A nanobody against a DUF551 domain-containing protein

The starting design was a nanobody modelled against a DUF551 domain-containing protein from Gammaproteobacteria, lying across several of the target's strands and loops. Nobody measured binding, and every structure and outcome here was computed.

Target: MTTPETIQDIEIYAKNLKLADIRSWLESCFTSVETAQSGKVVHDLILDGNIPLMIVENAVGKAWTSIWFKSPHTPWSDDRECARSLQSFAGCRVRANAAPWSDGEDMDEWWQVTESGEESTVSWPNAG

Starting nanobody: EVQLVESGGGLVQAGGSLRLSCVASGITISDKHLAWYRQPPGNERDWVATIRRRSTFYADSVKGRFTVSRDNAKNTLYLQMNSLEPEDTATYYCWDIENDIWGQGTLVTVSS

The predicted pose of the binder on its target:
């Protein structure tokens, strides 16, 4: 059975999460986690030898880190599944675009899982 | 070589408006993570706004007053600043997040 090809990449945003915790989570999800290039706030990694990943600290203000898997070949079928994995691992708040394929009317609408695991739709940039 | 050049700063009275520009060269800015930061005199750089693809994000202190946008044809990022307050006085920087490149900054002074 083949995985749907409706998602070309996965991108999530984690609140108040340190790089070390992100690496620990990635090591729990992938066989190898290698740093390709690392600056002060931007980190390029290669997962399992062939999955490019970009982590950007302070991507939305000081509190949010973006985690962008530049490959369809991740263990998750969409951004929400990925966000749930990270939240379960680290207990952090995670956001994903509510309609990643949509050219829709509400481009500020985001899906969120909270530190306690509650899921909801929020308006970003208006959400705290 | 990738460069970002800010312009449009100056002296403005409280309640006034300014439009800052950040012209990029060496890269195409469409669909990139780009941000505006500001550094008030004697303080650390503070986040102002981020644009990614078609999503925009704003610091609470500027919501409703500032608008970030980009013009792909001119390879330029903009920050429209309305209802300026003295606390908006700062050097404003654009940041190409993906390449970790900052511009040199443009000074905005808001007089009371």
């Amino acid at each position: 059975m083949t995985t749907p090809e409706t998602i070309q990449d996965i991108e999530i945003y984690a609140k108040n999460l340190k790089l070390a915790d992100i690496r620990s989570w990635l090591e729990s999800c992938f066989t190898s986690v290698e740093t390709a290039q690392s600056g002060k706030v931007v980190h390029d990694l290669i997962l399992d030898g062939n999955i490019p990943l970009m982590i950007v600290e302070n991507a939305v203000g000081k509190a949010w880190t973006s985690i962008w898997f530049k490959s369809p070949h991740t263990p998750w079928s969409d951004d929400r599944e990925c966000a749930r994995s990270l939240q379960s691992f680290a207990g952090c708040r995670v956001r994903a675009n509510a309609a990643p394929w949509s050219d829709g009317e509400d481009m500020d609408e985001w899906w969120q899982v909270t530190e306690s695991g509650e899921e909801s739709t929020v308006s970003w940039p208006n959400a705290g | 070589e990738v460069q970002l050049v800010e312009s449009g700063g100056g002296l403005v009275q409280a309640g006034g408006s300014l439009r800052l520009s950040c012209v990029a060269s060496g890269i195409t800015i469409s669909d990139k993570h780009l941000a505006w930061y500001r550094q008030p005199p004697g303080n650390e750089r503070d986040w102002v706004a981020t644009i990614r693809r078609r999503s925009t994000f704003y610091a609470d202190s500027v919501k409703g007053r500032f608008t970030v946008s980009r013009d792909n044809a001119k390879n330029t990022l903009y920050l429209q600043m309305n209802s300026l307050e003295p606390e908006d006085t700062a050097t404003y920087y654009c940041w190409d997040i993906e390449n970790d490149i900052w511009g040199q900054g443009t000074l905005v002074t808001v007089s009371s």

Residues are numbered sequentially along each chain, without an antibody numbering scheme. In CDR2, Arg52 paired with target Glu11 and Tyr13, Phe57 lay against target Val60, Trp110 and Trp124, and Thr50 hydrogen-bonded to the backbone of target Ala59. In CDR3, Trp95 met target Val41 and Glu98 met target Met54. Framework Trp47 covered target Val60 and Gly61. Each round mutated the reference, meaning the best nanobody so far.

Round 1 tested His33Asp in CDR1, where histidine grazed target Glu11 and Ser66. Of the two designs, the variant was predicted to be the far better binder, and it became the reference. Aspartate only brushed target Val56, while Trp95 gained target Asn58 and Tyr58 lost target Pro125. These contacts do not explain so large a gain.

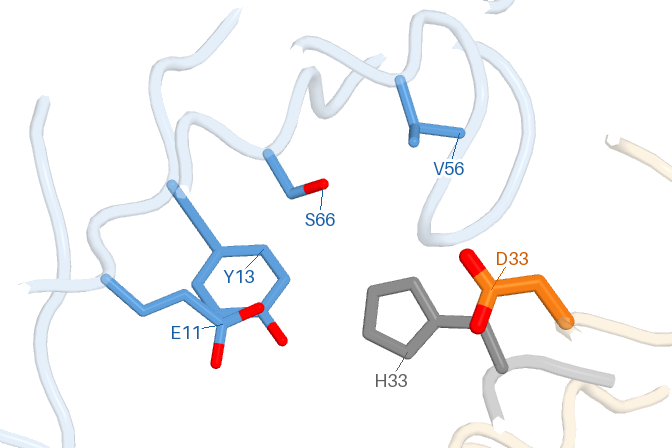
His33Asp near target Glu11, Tyr13, Val56 and Ser66, with the old side chain gray, the new one orange and target residues blue. In every panel, a dashed line is a polar contact in that particular model; the text follows the consensus of the predictions, so the two can differ.

Round 2 tried Arg52Val. Arginine formed a salt bridge with target Glu11 and hydrogen bonds to target Tyr13 and Ser66. The mutation severely undermined the predicted interaction, and the variant could not be placed reliably. Short, nonpolar valine presumably could replace none of those bonds.

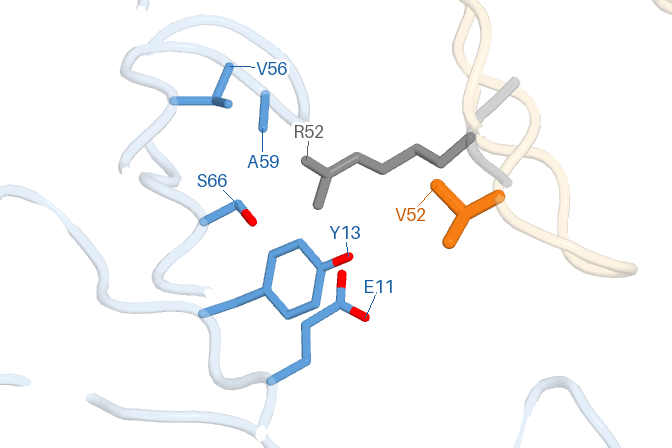
Arg52Val near target Glu11, Tyr13 and Ser66.

Round 3 combined Ile97Tyr/Asp100Glu in CDR3. Isoleucine skimmed target Val41, Val42, Val56 and Asn58, and aspartate paired with target Lys40. The prediction read as a loss in affinity. Tyrosine hydrogen-bonded to the backbone of target Asn58 and Ala59, and glutamate to that of target Lys40 and Val41, but the salt bridge disappeared and Trp95 lost target Asn58. The new bonds may not have repaid those losses, though neither mutation can be blamed alone.

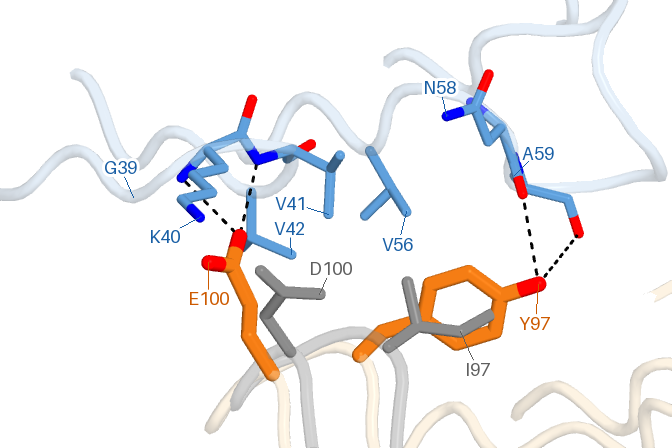
Ile97Tyr/Asp100Glu near target Lys40, Val41, Asn58 and Ala59.

Round 4 made Trp95Ala, replacing the CDR3 ring that rested against target Val41 and Asn58. Predicted binding was greatly impaired. Alanine kept no lasting contact, and the salt bridges from Asp100 to target Lys40 and from Lys63 to target Asp108 also went. A methyl group probably could not span the gap.

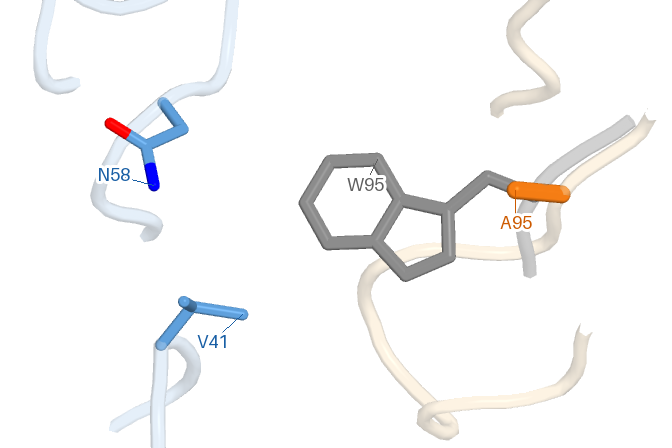
Trp95Ala near target Val41 and Asn58.

Round 5 introduced Phe57Leu, where the ring touched target Tyr13, Val60, Trp110 and Trp124. The reference was by far the better predicted binder. No dependable complex emerged, suggesting that this largely aromatic patch needed more than hydrophobicity.

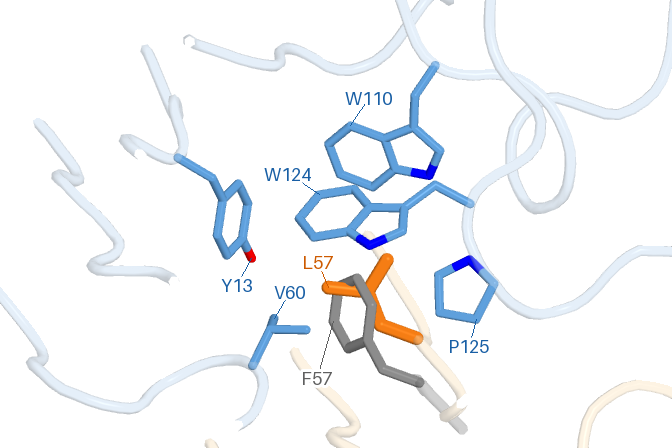
Phe57Leu near target Tyr13, Val60, Trp110 and Trp124.

Round 6 paired Arg52Thr/Ile97Val, changing the partner of target Glu11 and a light contact around target Val42. Together they badly weakened the modelled interaction. The nanobody moved, leaving threonine against target Trp68 and valine against target Val42. Losing the salt bridge is a plausible cause, but the mutations were not separated.

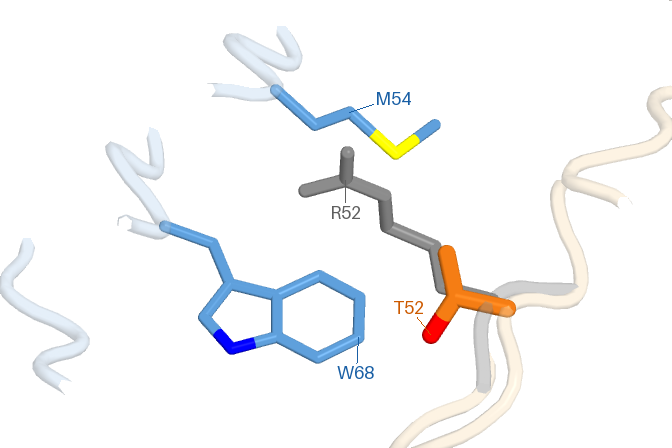
Arg52Thr near target Met54 and Trp68, with the old binder laid onto the new pose.

Round 7 put Phe57Asn into the patch around target Trp110 and Trp124. The likely result was a large loss in predicted affinity, with no trustworthy placement. A small polar amide seems a poor substitute for a ring among these side chains.

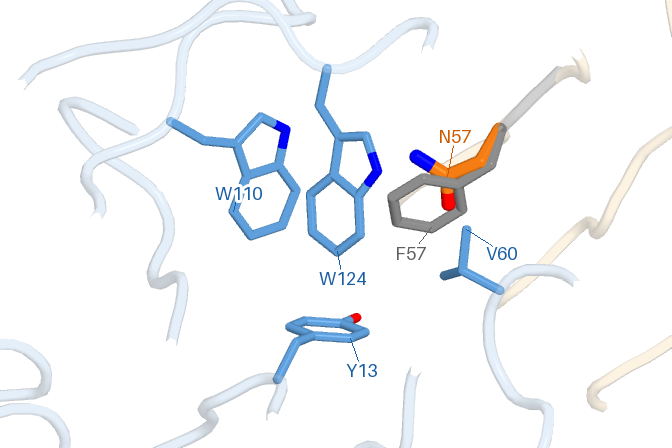
Phe57Asn near target Tyr13, Val60, Trp110 and Trp124, with the variant laid onto the earlier design's pose.

Round 8 examined Trp95Thr, again replacing the ring beside target Val41 and Asn58. Computed binding was impaired, though less than with alanine. Threonine also held no persistent contact, probably for lack of reach.

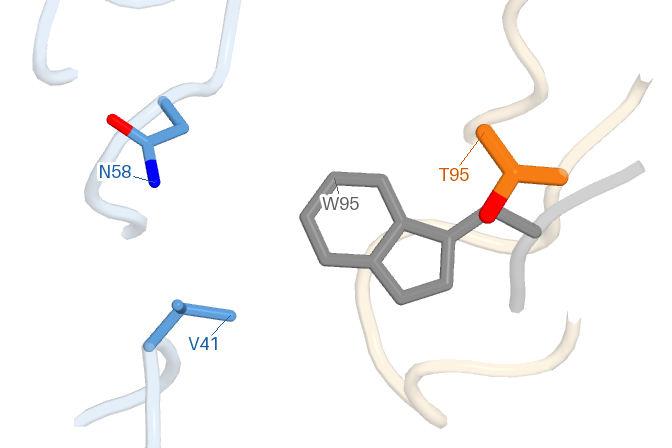
Trp95Thr near target Val41 and Asn58.

Round 9 tried Arg52Lys at the residue bonded to target Glu11, Tyr13 and Ser66. Of the two, the reference was predicted to bind better. Lysine kept the salt bridge and the bond to target Ser66, but touched target Tyr13 without a hydrogen bond, and Trp95 lost target Asn58. Charge alone apparently could not match arginine's broad, flat guanidinium group.

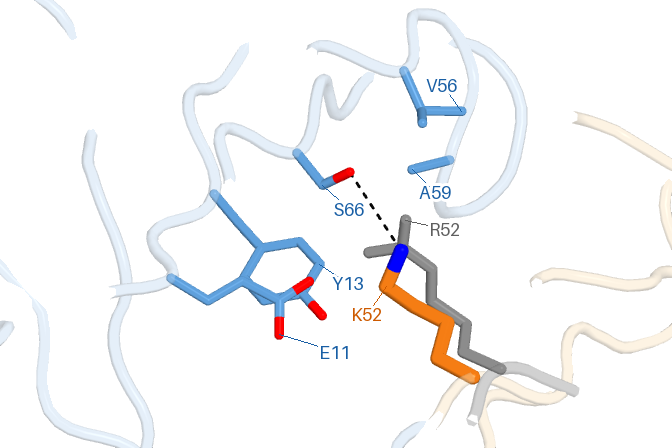
Arg52Lys near target Glu11, Tyr13 and Ser66.

Round 10 tested Phe57Ile, at the ring lying among target Tyr13, Val60 and the two tryptophans. The predicted interaction was deeply undermined, and its geometry was uncertain. Like leucine, isoleucine probably lacked the flat face this patch suits.

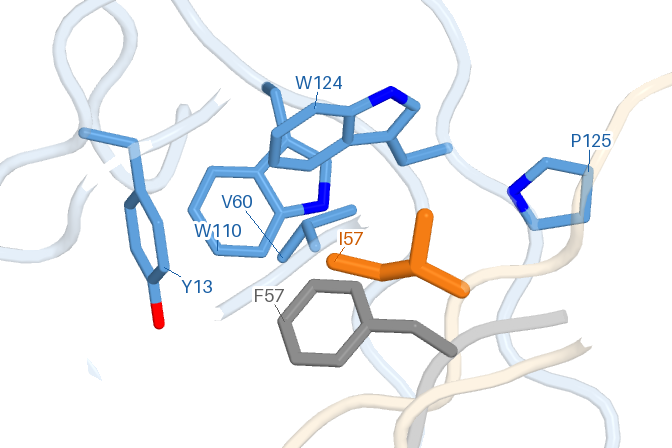
Phe57Ile near target Tyr13, Val60, Trp110 and Trp124.

Round 11 combined Thr50Tyr/Asp100Trp. Threonine lightly touched target Ala59 and Gly61, and aspartate paired with target Lys40. The computed verdict was a steep drop in affinity, without a credible complex. Crowding by either ring or loss of the charge pair could have been responsible.

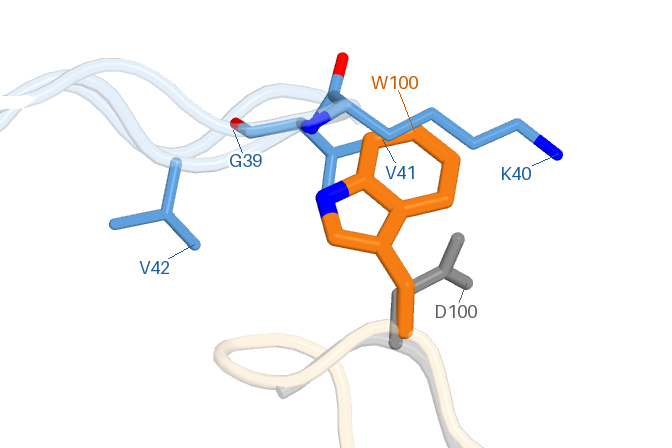
Asp100Trp near target Lys40, Val41 and Val42, with the variant laid onto the earlier design's pose.

Round 12 made Ser55Arg/Phe57Met in CDR2. Serine grazed target Trp110, which phenylalanine also contacted. Predicted binding was heavily impaired, and no reliable arrangement was found. Removing the ring may have been enough, although arginine's share is unknown.

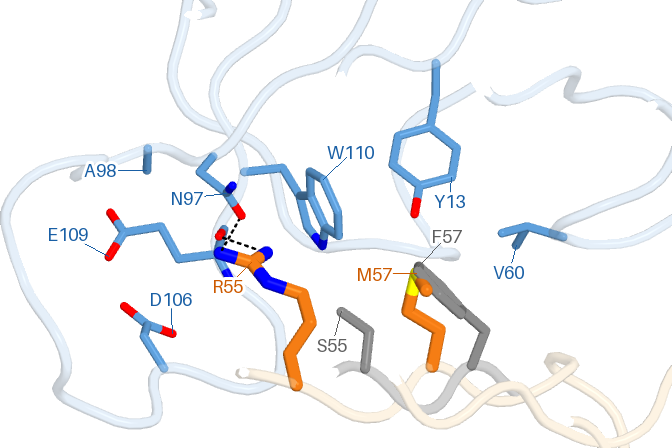
Ser55Arg/Phe57Met near target Tyr13, Val60, Asp106 and Trp110.

Round 13 introduced Ile29Leu/Asp33Phe in CDR1. Isoleucine had no regular target contact, and aspartate brushed target Val56. The variant was much the better predicted binder and became the reference, carrying both mutations forward. Leucine remained away from the target, while phenylalanine settled against target Tyr13, Val56, Ala59 and Ser66. Ile97 gained target Ala59 and Tyr58 regained target Pro125, although Arg52 lost its hydrogen bonds to target Tyr13 and Ser66. Filling this fairly nonpolar site probably helped, but a contribution from leucine cannot be excluded.

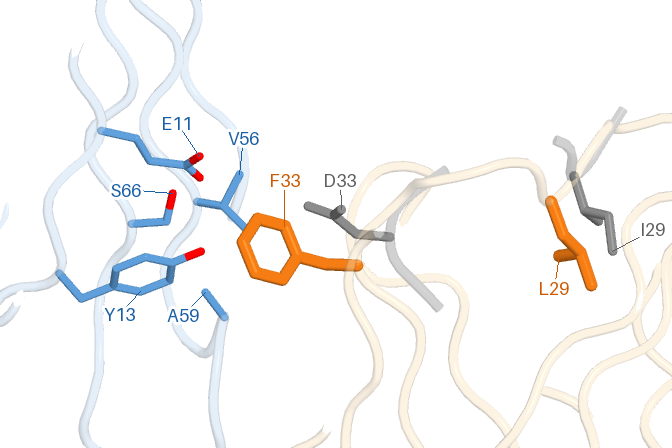
Ile29Leu/Asp33Phe near target Tyr13, Val56, Ala59 and Ser66.

Round 14 made Phe33His, changing the ring against target Tyr13, Val56, Ala59 and Ser66 while keeping Leu29. The modelled interaction was sharply undermined. Histidine lay against target Trp68 instead, Tyr37 and Arg45 lost target Lys62, and Arg53 lost target Glu11. This isolated phenylalanine's advantage over histidine. Since aspartate also beat histidine, polarity alone cannot explain it, and histidine may simply have fitted badly.

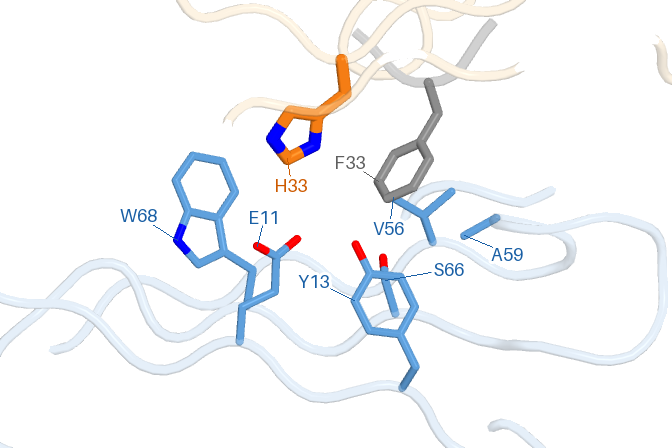
Phe33His near target Tyr13, Val56, Ala59, Ser66 and Trp68.

Round 15 joined Phe57Leu/Trp95Val. The first ring touched target Val60, Trp110 and Trp124, and the second target Val41 and Asn58. The prediction pointed to a major loss in affinity and gave no dependable placement. This agreed with the earlier single mutations at both positions, without showing which mattered more.

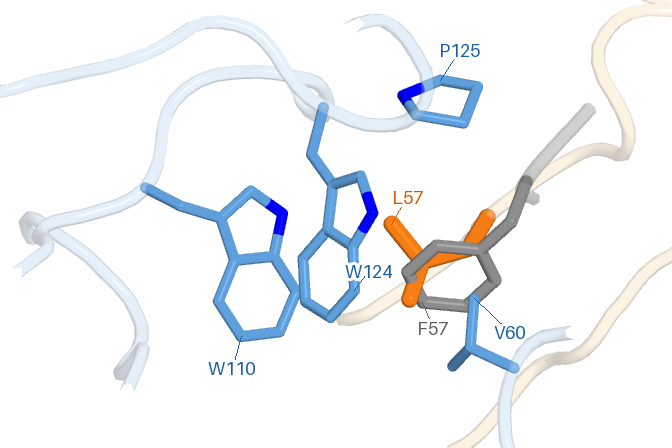
Phe57Leu near target Val60, Trp110 and Trp124.

Round 16 tried Arg52Asn, where arginine still paired with target Glu11. Predicted binding was impaired. Asparagine hydrogen-bonded to target Tyr13, Arg54 picked up target Glu11 and Arg53 reached target Asp9, but Tyr37 and Arg45 lost target Lys62. The neighboring arginines may have partly compensated for the missing charge.

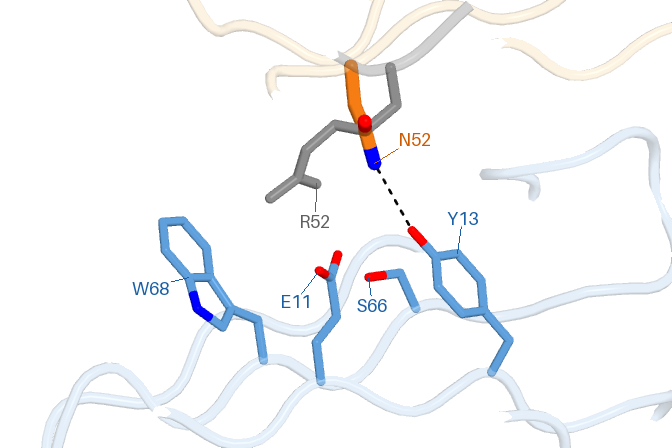
Arg52Asn near target Glu11, Tyr13 and Ser66.

Round 17 tested Phe57Met alone, at the ring against target Val60, Trp110 and Trp124. The reference was predicted to bind far better. Methionine touched target Tyr13, Val60 and Trp110 but missed Trp124. The nanobody slid, Phe33 lost target Ala59, and contacts with target Lys62 disappeared. A flexible chain apparently could not hold the orientation as the ring did.

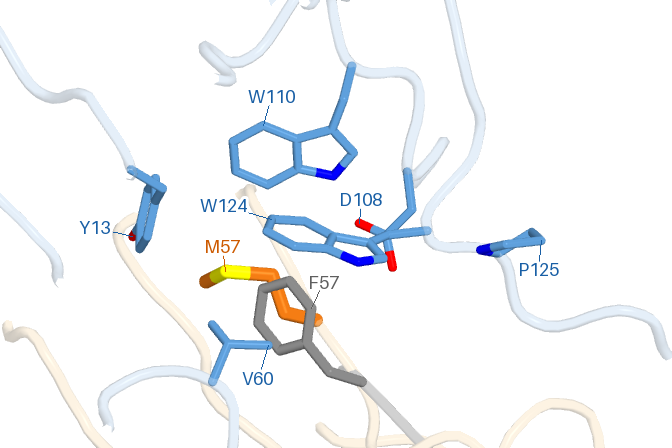
Phe57Met near target Tyr13, Val60, Trp110 and Trp124.

The best design was therefore that of round 13, differing from the start by Ile29Leu/His33Phe. It was predicted to bind far better than the start, with a confidently modelled interface.

Final nanobody: EVQLVESGGGLVQAGGSLRLSCVASGITLSDKFLAWYRQPPGNERDWVATIRRRSTFYADSVKGRFTVSRDNAKNTLYLQMNSLEPEDTATYYCWDIENDIWGQGTLVTVSS

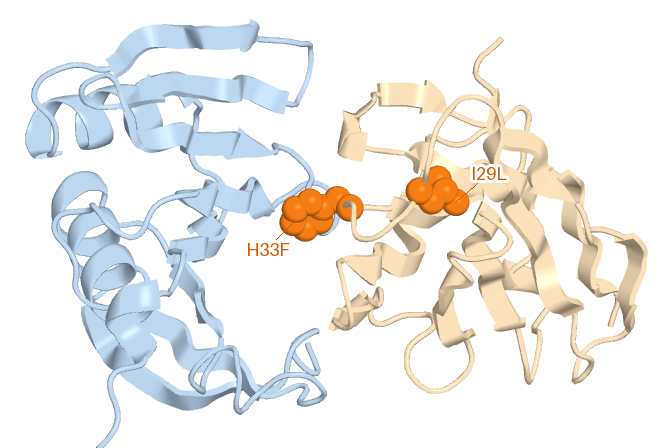
The whole final complex, with the target pale blue, the binder pale orange and side chains differing from the start as orange spheres.

For this target, the predictions favor three aromatic contacts: Phe57 against target Val60, Trp110 and Trp124, Trp95 against target Val41 and Asn58, and Phe33 against target Tyr13, Val56, Ala59 and Ser66. They also favor arginine at binder position 52, facing target Glu11 with support from Arg53. Framework Trp47, Tyr37 and Arg45 met the target loop from Val60 to Lys62, but were never varied.

The predictions disfavor histidine at binder position 33, nonaromatic residues at 57, small residues at 95, and replacing Arg52, even with lysine. Larger side chains at binder positions 50, 55, 97 and 100 fared poorly too, but only in paired mutations, so that warning is less certain.